# Design review: a minibinder for a YiiM-like helical domain

Target, a YiiM-like 3-alpha helix domain-containing protein from Rhizobium: MTTLEELIDRTRLDLADESLGVRRSWEDMFRYTLKHYPKETPLDDFDVKLLEARFRASNMNPPVVDGYAKRWRDLLQRSTGV

Starting design, a 79-residue minibinder: MTKKEIKKRLKELKKKAEDEEIGFSDLMTLIYYIVLVDSGGKLSKDETWNEAVKYLDYIYSELEIDNVIDAIEYLLKEL

In silico complex, binder last:
């Protein structure tokens, strides 16, 4: 069963050659995601629509909400686990 | 997003900058609006986001509260 932590760790490896700014924007995304979903969460239980709603409820900046949500949707499509 | 909505958000960001509560996501949002204005609105949301992310390395080294406030005031005048 693939967990949120496993997907995050794989993504970090895929980003290893990206610039510092790019990598920091992804780490910020992971940090805020983990405030709402424990790292052990199975990907079957990881709901990006719910996460997006929680980001908006916490008054996260709209362009950032949109950017992070799209990143998660794209990641989940490629993983086929969701 | 309309110009009115962007101006409202910029005023909120200015208040946060004046209170020294600007965080990383606020800086990203500011850069996003700079790219949006500089492109004349010709980029899609995804293109604007991707372009803004590229500027993080540059602007991070020049992050000062006065520069953030100046950028916000510039954007408010241009919109």
């Amino acid at each position: 069963m693939t967990t949120l932590e496993e997907l995050i760790d794989r993504t970090r490896l895929d980003l290893a050659d990206e610039s510092l700014g790019v990598r920091r924007s992804w780490e910020d995304m992971f940090r805020y995601t983990l405030k709402h979903y424990p790292k052990e969460t199975p990907l079957d239980d990881f709901d990006v629509k719910l996460l997006e709603a929680r980001f908006r409820a916490s008054n996260m900046n709209p362009p950032v909400v949109d950017g992070y949500a799209k990143r998660w949707r794209d990641l989940l499509q490629r993983s086929t686990g969701v | 997003m309309t110009k009115k909505e962007i101006k409202k958000r910029l005023k909120e960001l200015k208040k946060k900058a004046e209170d020294e509560e600007i965080g990383f996501s606020d800086l990203m949002t500011l850069i996003y609006y700079i790219v949006l204005v500089d492109s004349g609105g010709k980029l899609s949301k995804d293109e604007t986001w991707n372009e803004a992310v590229k500027y993080l390395d540059y602007i991070y080294s020049e992050l000062e509260i006065d520069n953030v406030i100046d950028a916000i005031e510039y954007l408010l005048k241009e919109l």

The binder initially lays its second and third helices across two stretches of the target. One runs from Ser19 to Asp28. The other passes from Asn61 in a loop onto a helix bearing Pro63, Val64, Gly67, Tyr68, Lys70 and Arg71.

Every structure here, like every gain, loss or tie, is computed rather than measured. Each candidate is made from the best design so far, the incumbent, and compared with it. Mutations are always in the binder.

## 1. Positions 9, 33, 57 and 60

Due to arginine 9 to tyrosine, tyrosine 33 to proline, aspartate 57 to glutamate and tyrosine 60 to alanine, the predicted interaction is severely undermined. No reliable pose emerges. The original binder residues meet target Pro62, Pro63, Ser19 with Gly21, and Arg24, respectively. Proline may disrupt the second helix, and alanine cannot replace tyrosine's hydrogen bond to target Arg24, but the causes cannot be separated.

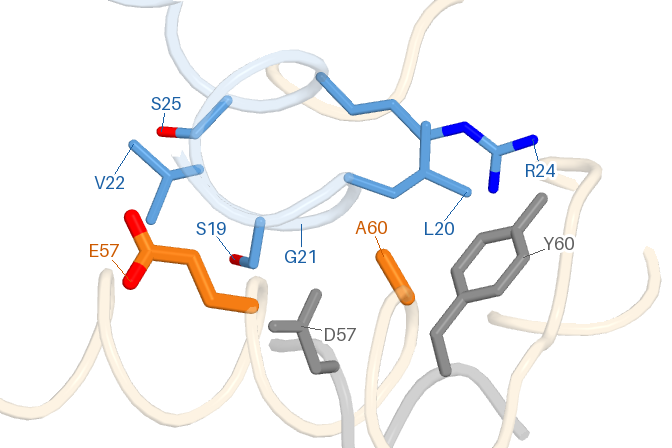
Aspartate 57 to glutamate and tyrosine 60 to alanine near target Ser19, Gly21 and Arg24, with old side chains gray, new ones orange and target residues blue. In every panel, a dashed line is a polar contact in that particular model; the text counts only contacts that most of the models share.

## 2. Position 21

The glutamate 21 to isoleucine variant's predicted binding parallels the incumbent's. Neither side chain keeps a steady hold on the target, which probably explains why trading charge for a hydrophobic group matters little in this pose. Glutamate stays.

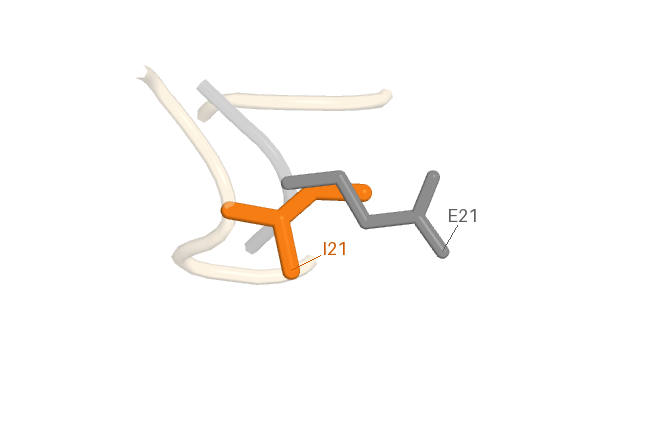
Glutamate 21 to isoleucine, with no target residue near enough to draw.

## 3. Position 28

Carrying methionine 28 to leucine, the binder is expected to attach more firmly. Methionine rests against target Ser25, whereas leucine just grazes target Val64. A less flexible hydrophobic side chain may suit this spot, though so light a contact hardly explains the gain. This candidate becomes the incumbent.

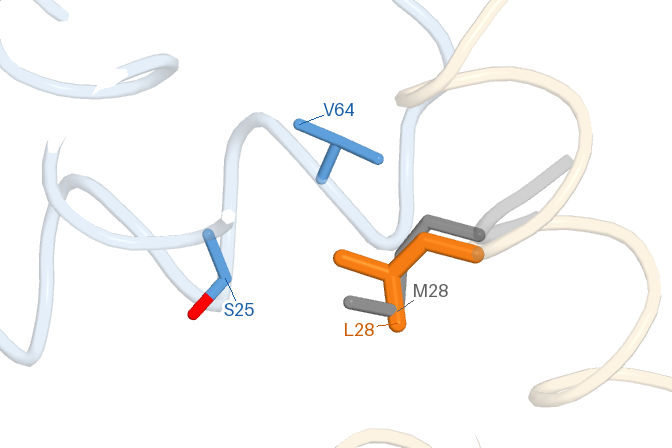
Methionine 28 to leucine beside target Ser25 and Val64.

## 4. Position 1

For methionine 1 to tryptophan, the prediction is essentially no change from the incumbent. The ring extends methionine's contact with target Pro62 to Pro63, and binder Arg9 gains a hydrogen bond to target Asn61. Extra packing at a presumably mobile chain end seems worth little, and methionine stays.

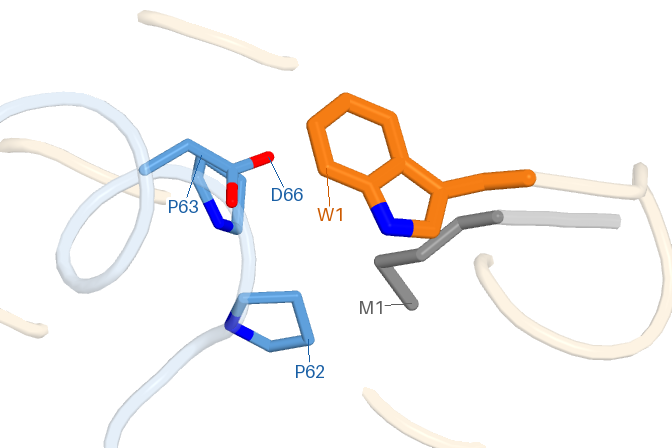
Methionine 1 to tryptophan near target Pro62, Pro63 and Asp66.

## 5. Positions 24 and 60

With phenylalanine 24 to lysine and tyrosine 60 to glutamate, the modelled interaction is greatly weakened. The binder has no dependable placement. In the incumbent, its Phe24 lies against target Arg24, Ser25 and Asp28, while its Tyr60 packs and hydrogen-bonds with target Arg24. The new charges look complementary to that surface, but apparently cannot make up for losing both rings.

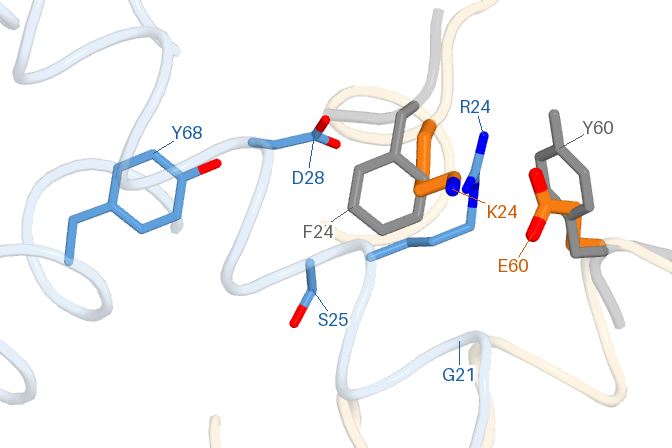
Phenylalanine 24 to lysine and tyrosine 60 to glutamate around target Arg24, Ser25 and Asp28.

## 6. Position 29

The threonine 29 to valine variant underperforms the incumbent in predicted binding. Valine is similar in shape but lacks the hydroxyl. It still touches target Asn61, but loses the hydrogen bond there and the packing on target Pro63. Binder Asp26 also gives up its bond to Asn61, suggesting that this pose relies on polar partners for the target's loop.

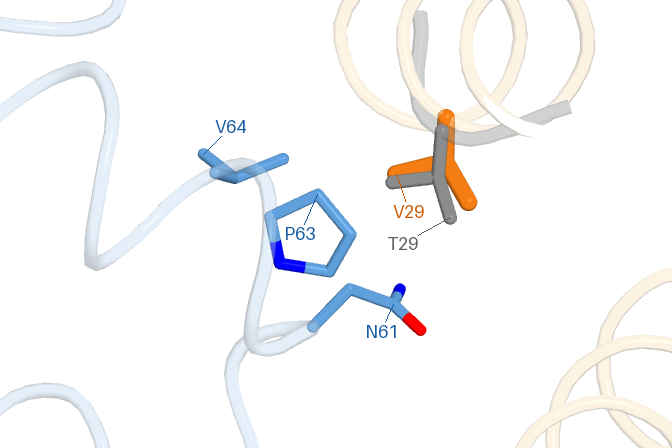
Threonine 29 to valine beside target Asn61, Pro63 and Val64.

## 7. Positions 46 and 49

Carrying aspartate 46 to lysine and tryptophan 49 to tyrosine, the binder is predicted to attach far less firmly. It finds no convincing pose. Binder Asp46 normally sits against target Lys70, so a lysine may be repelled. Tyrosine brings a hydroxyl to the largely nonpolar patch that tryptophan covers, target Pro63, Val64, Gly67 and Tyr68. Either mutation could be responsible.

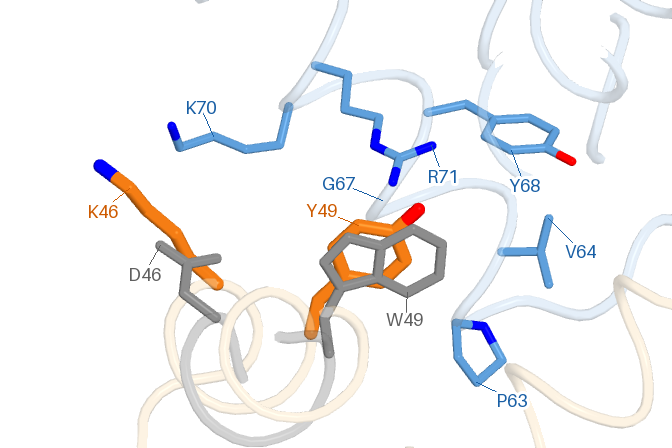
Tryptophan 49 to tyrosine and aspartate 46 to lysine along target Val64, Gly67, Tyr68 and Lys70.

## 8. Position 53

For valine 53 to threonine, the computed result is a regression from the incumbent. Valine packs against target Val22, while threonine only brushes Val22 and Arg71. Binder Arg9 also loses a hydrogen bond to target Asn59. Replacing a methyl with a hydroxyl probably spoils a close hydrophobic fit.

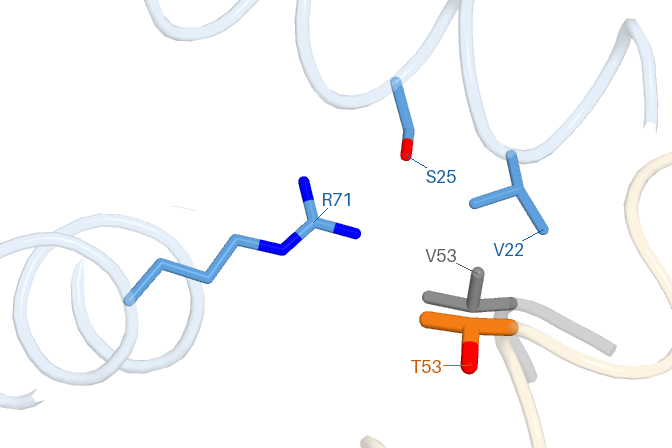
Valine 53 to threonine near target Val22, Ser25 and Arg71.

## 9. Position 25

Due to serine 25 to proline, the predicted interaction is undermined. Serine touches target Val64 and bonds through its backbone to target Asn61; proline, which has no backbone NH, rests on target Asp28 instead. Binder Asp26 and Tyr60 lose their hydrogen bonds to target Asn61 and Arg24, and binder Thr29 leaves target Pro63. In this setting, the new packing seems insufficient compensation.

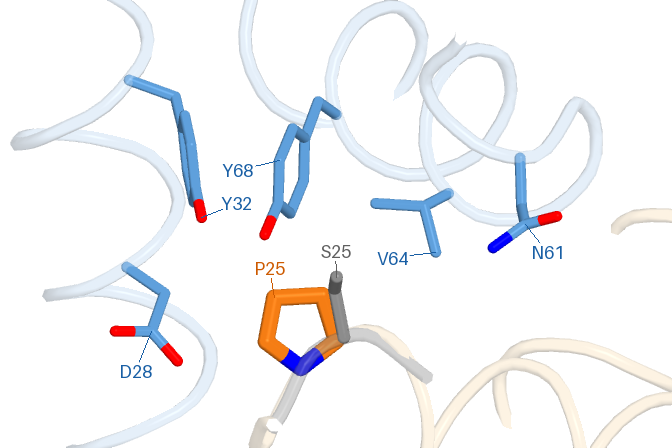
Serine 25 to proline among target Asp28, Tyr32, Asn61 and Val64.

## 10. Positions 24 and 46

The variant with phenylalanine 24 to serine and aspartate 46 to glutamate falls short of the incumbent's predicted binding. Serine hydrogen-bonds to target Asp28, and the longer glutamate forms a salt bridge with target Lys70. However, phenylalanine's broad cover of target Arg24, Ser25 and Asp28 disappears, and binder Thr29 slips off target Pro63. The lost packing plausibly outweighs the polar gains.

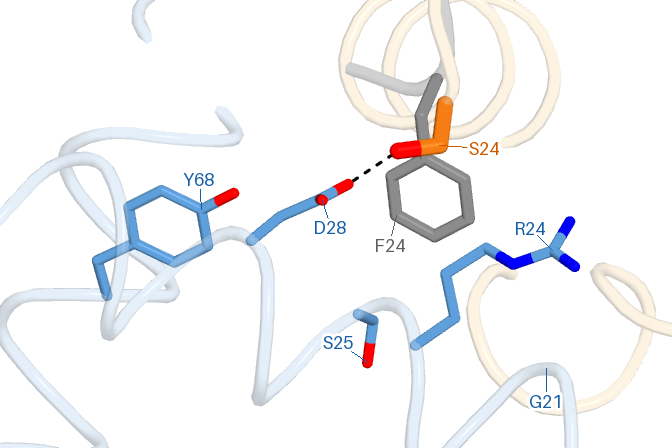
Phenylalanine 24 to serine near target Arg24, Ser25 and Asp28.

## 11. Positions 9 and 26

Carrying arginine 9 to phenylalanine and aspartate 26 to glutamate, the binder is expected to hold much less firmly. Its placement becomes uncertain. The incumbent's Arg9 bonds to target Asn59 and leans on Pro62, while its Asp26 bonds to target Asn61. Phenylalanine cannot supply arginine's hydrogen bond, and glutamate may overreach, so both grips on the loop are at risk.

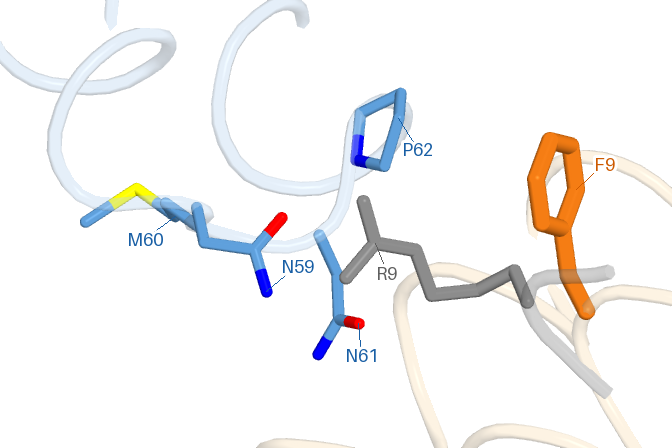
Arginine 9 to phenylalanine near target Asn59, Asn61 and Pro62, with the variant laid onto the earlier design's pose.

## 12. Positions 9 and 26

For arginine 9 to glutamate with aspartate 26 to glutamate, the prediction is a steep regression. Again no trustworthy pose appears, with the same contacts to target Asn59, Asn61 and Pro62 at stake. This candidate and the previous one both remove binder Arg9 and lengthen Asp26, so neither shows which change matters more.

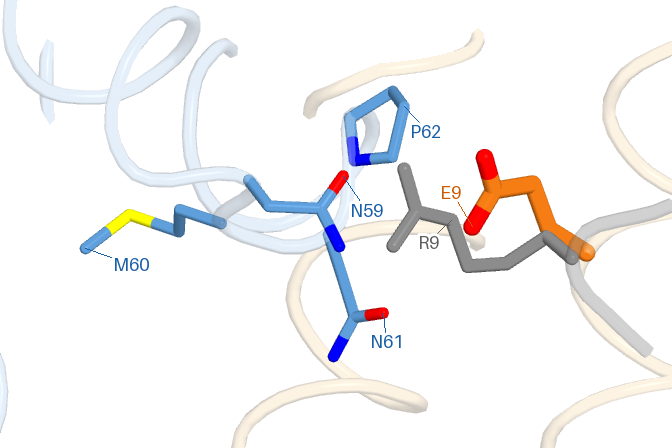
Arginine 9 to glutamate near target Asn59, Asn61 and Pro62, with the variant superposed on the earlier design's pose.

## 13. Positions 1, 25, 46 and 60

With methionine 1 to tyrosine, serine 25 to lysine, aspartate 46 to glutamate and tyrosine 60 to phenylalanine, the modelled interaction is badly undermined. Binder Lys25 reaches target Asp28 and Tyr32, and binder Glu46 pairs with target Lys70. But binder Tyr1 leaves target Pro62, binder Phe60 exchanges target Arg24 for Gly21, and hydrogen bonds to target Asn59 and Asn61 vanish. Binder Asp57 also approaches the like-charged target Glu18. These scattered costs probably add up.

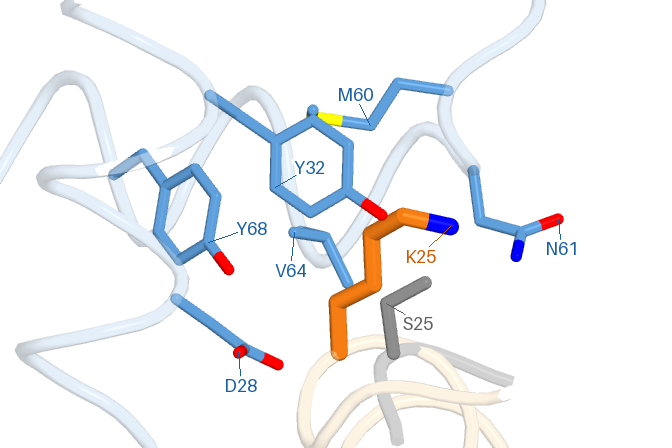
Serine 25 to lysine among target Asp28, Tyr32, Asn61 and Val64.

## 14. Position 32

The tyrosine 32 to glutamine variant trails the incumbent in predicted binding. Both side chains touch target Pro63, but an aromatic face generally suits a proline ring better. Binder Trp49 also shifts from target Pro63 and Val64 toward Arg71, so the tyrosine may help position its neighbors.

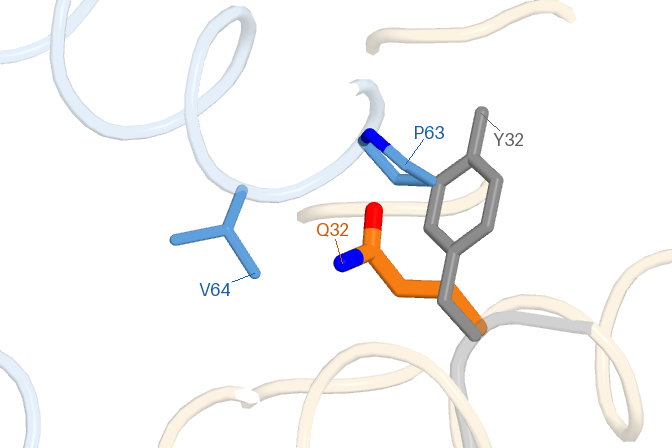
Tyrosine 32 to glutamine beside target Pro63 and Val64.

## 15. Positions 25 and 49

Carrying serine 25 to proline and tryptophan 49 to phenylalanine, the binder is predicted to attach far more firmly. The smaller ring leaves target Pro63 and Val64 and sits on Gly67, Tyr68 and Arg71. Proline now nestles against target Asp28, Tyr32 and Val64, while binder Leu28 settles on target Val64 and binder Val53 reaches target Ser25. Hydrogen bonds to target Asn59 and Asn61 are lost.

Proline alone is unfavorable in candidate 9, so phenylalanine makes the difference in this background, perhaps by letting the helices seat more snugly. It is not tested without proline. Both mutations enter the new incumbent.

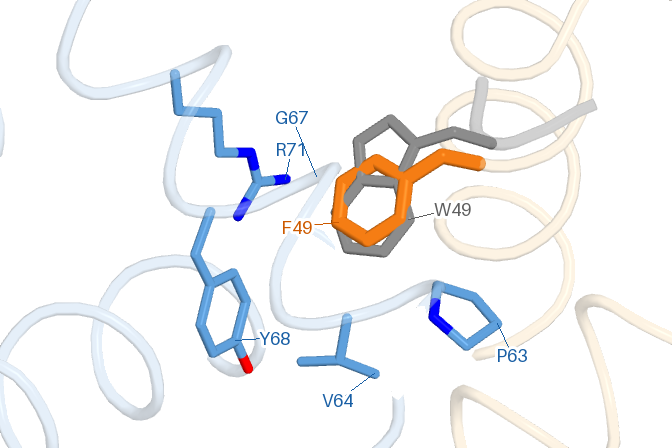
Tryptophan 49 to phenylalanine near target Val64, Gly67, Tyr68 and Arg71.

## 16. Positions 9, 24, 25 and 53

For arginine 9 to histidine, phenylalanine 24 to glutamate, proline 25 to asparagine and valine 53 to leucine, the computed result is a large regression. Histidine gains a hydrogen bond to target Asn61, but glutamate puts a negative charge beside target Asp28. Asparagine retains only target Val64, and leucine merely skims target Val22, Ser25 and Arg71. Repulsion and looser packing are likely contributors.

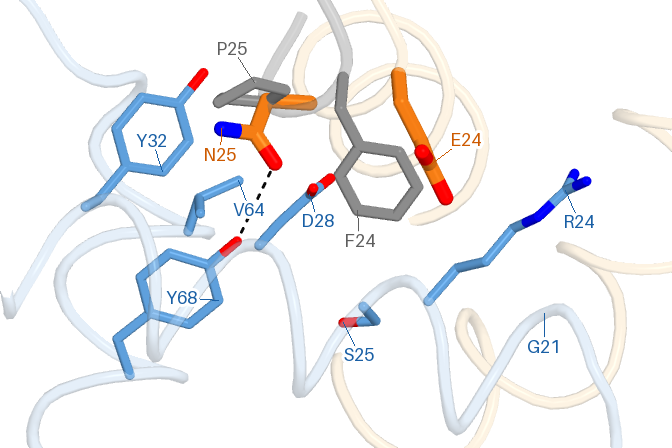
Proline 25 to asparagine and phenylalanine 24 to glutamate near target Arg24, Asp28, Tyr32 and Val64.

## 17. Position 18

Due to glutamate 18 to proline, the predicted interaction is weakened. Neither residue makes steady contact with the target, so the effect is presumably indirect, perhaps through a stiffer binder loop. Binder Glu21 gains a salt bridge to target Arg31, but binder Arg9, Pro25 and Val53 lose their packing on target Pro62, Val64 and Val22, respectively.

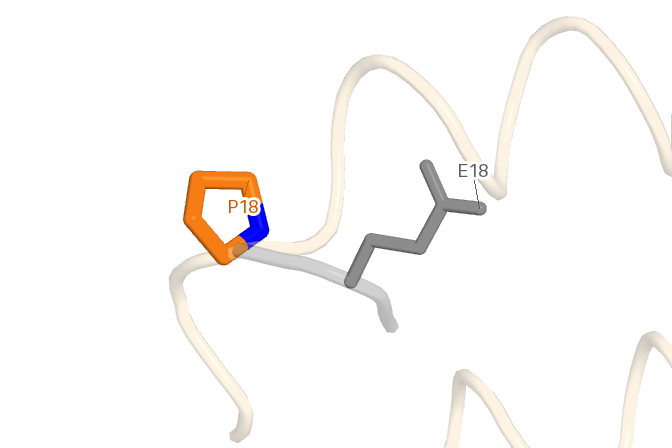
Glutamate 18 to proline, with the old binder laid onto the new pose and no target residue close enough to draw.

## 18. Positions 22, 23, 26 and 36

The variant with isoleucine 22 to lysine, glycine 23 to alanine, aspartate 26 to glutamate and leucine 36 to glutamine outperforms the incumbent in predicted binding. The new residues contribute little directly: lysine grazes target Arg31 and Tyr32, glutamate keeps only a faint contact with target Asn61, and the others have no steady partner.

The unchanged binder Glu21, however, now engages target Arg31 through packing, a backbone hydrogen bond and a salt bridge. Some packing elsewhere is lost, including binder Pro25 on target Val64. A repositioned start to the second helix could explain the gain, though no single mutation can be credited. All four pass into the new incumbent.

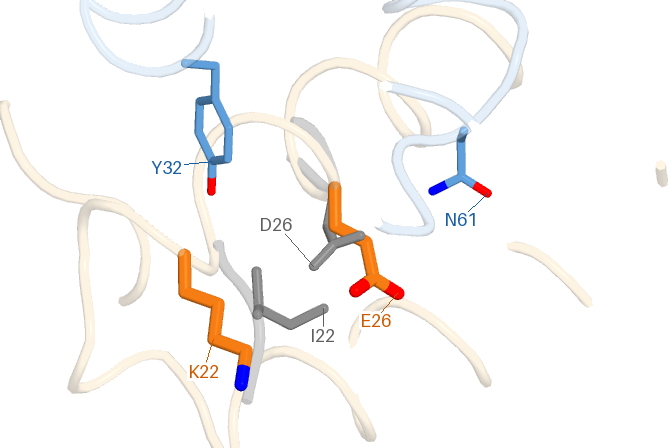
Aspartate 26 to glutamate and isoleucine 22 to lysine near target Tyr32 and Asn61.

## 19. Positions 25, 28, 36 and 49

Carrying proline 25 to asparagine, leucine 28 to phenylalanine, glutamine 36 to alanine and phenylalanine 49 to tryptophan, the binder is expected to attach much less firmly. Tryptophan keeps the same partners, and position 36 still has none. Asparagine trades packing on target Tyr32 for a hydrogen bond to target Tyr68, while binder Phe28 loses leucine's hold on target Val64 and Tyr68. Binder Glu21 also loses its backbone bonds to target Arg31 and Tyr32. Together, the mutations may unseat the second helix.

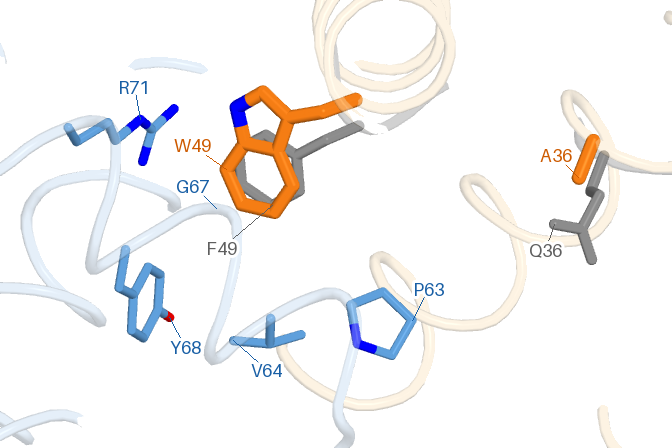
Phenylalanine 49 to tryptophan and glutamine 36 to alanine, with target Pro63, Gly67, Tyr68 and Arg71.

## What this target wants from a binder

The best design overall is candidate 18: MTKKEIKKRLKELKKKAEDEEKAFPELLTLIYYIVQVDSGGKLSKDETFNEAVKYLDYIYSELEIDNVIDAIEYLLKEL

It combines the mutations of candidates 3, 15 and 18. Its interface is modelled with confidence, and its predicted binding is far better than the starting design's.

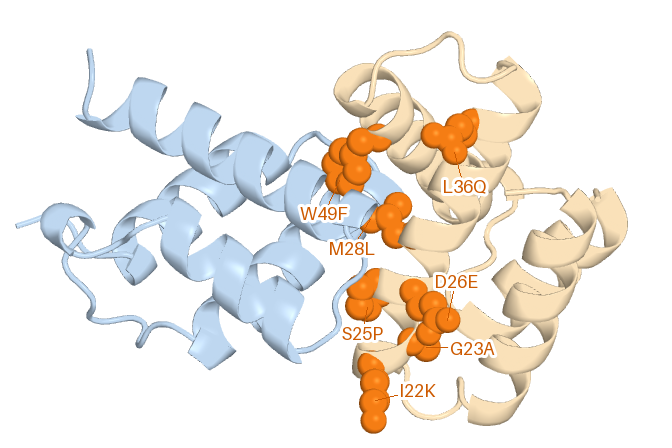
The final complex, with the target pale blue, the binder pale orange and side chains that differ from the start as orange spheres.

The predictions favor a compact hydrophobic center. Binder Leu28 meets target Val64 and Tyr68, binder Val53 meets target Val22, and binder Phe49 covers target Gly67, Tyr68 and Arg71. Proline at 25, against target Tyr32, is favored only alongside that phenylalanine. Aromatic rings suit the flanks: binder Phe24 over target Arg24, Ser25 and Asp28, binder Tyr32 and Tyr33 on target Pro63, and binder Tyr60 on target Leu20 and Gly21.

Polar residues complete the modelled interface. Binder Glu21, though dispensable in the starting pose, pairs with target Arg31, and binder Asp46 lies against target Lys70. Binder Asp57 and Ser61 hydrogen-bond along target Ser19 to Val22. Threonine is preferred to valine at 29, beside target Asn61, although its hydrogen bond does not survive into the final design.

The predictions argue against polar replacements at binder positions 32 and 53 and against proline at 18. Less certainly, since these changes come only in combinations, they discourage replacing Arg9, Phe24 or Tyr60, adding bulk at 28, and placing like charges beside target Asp28 or Lys70. Overall, they favor well-seated packing over an extra hydrogen bond or salt bridge gained at its expense.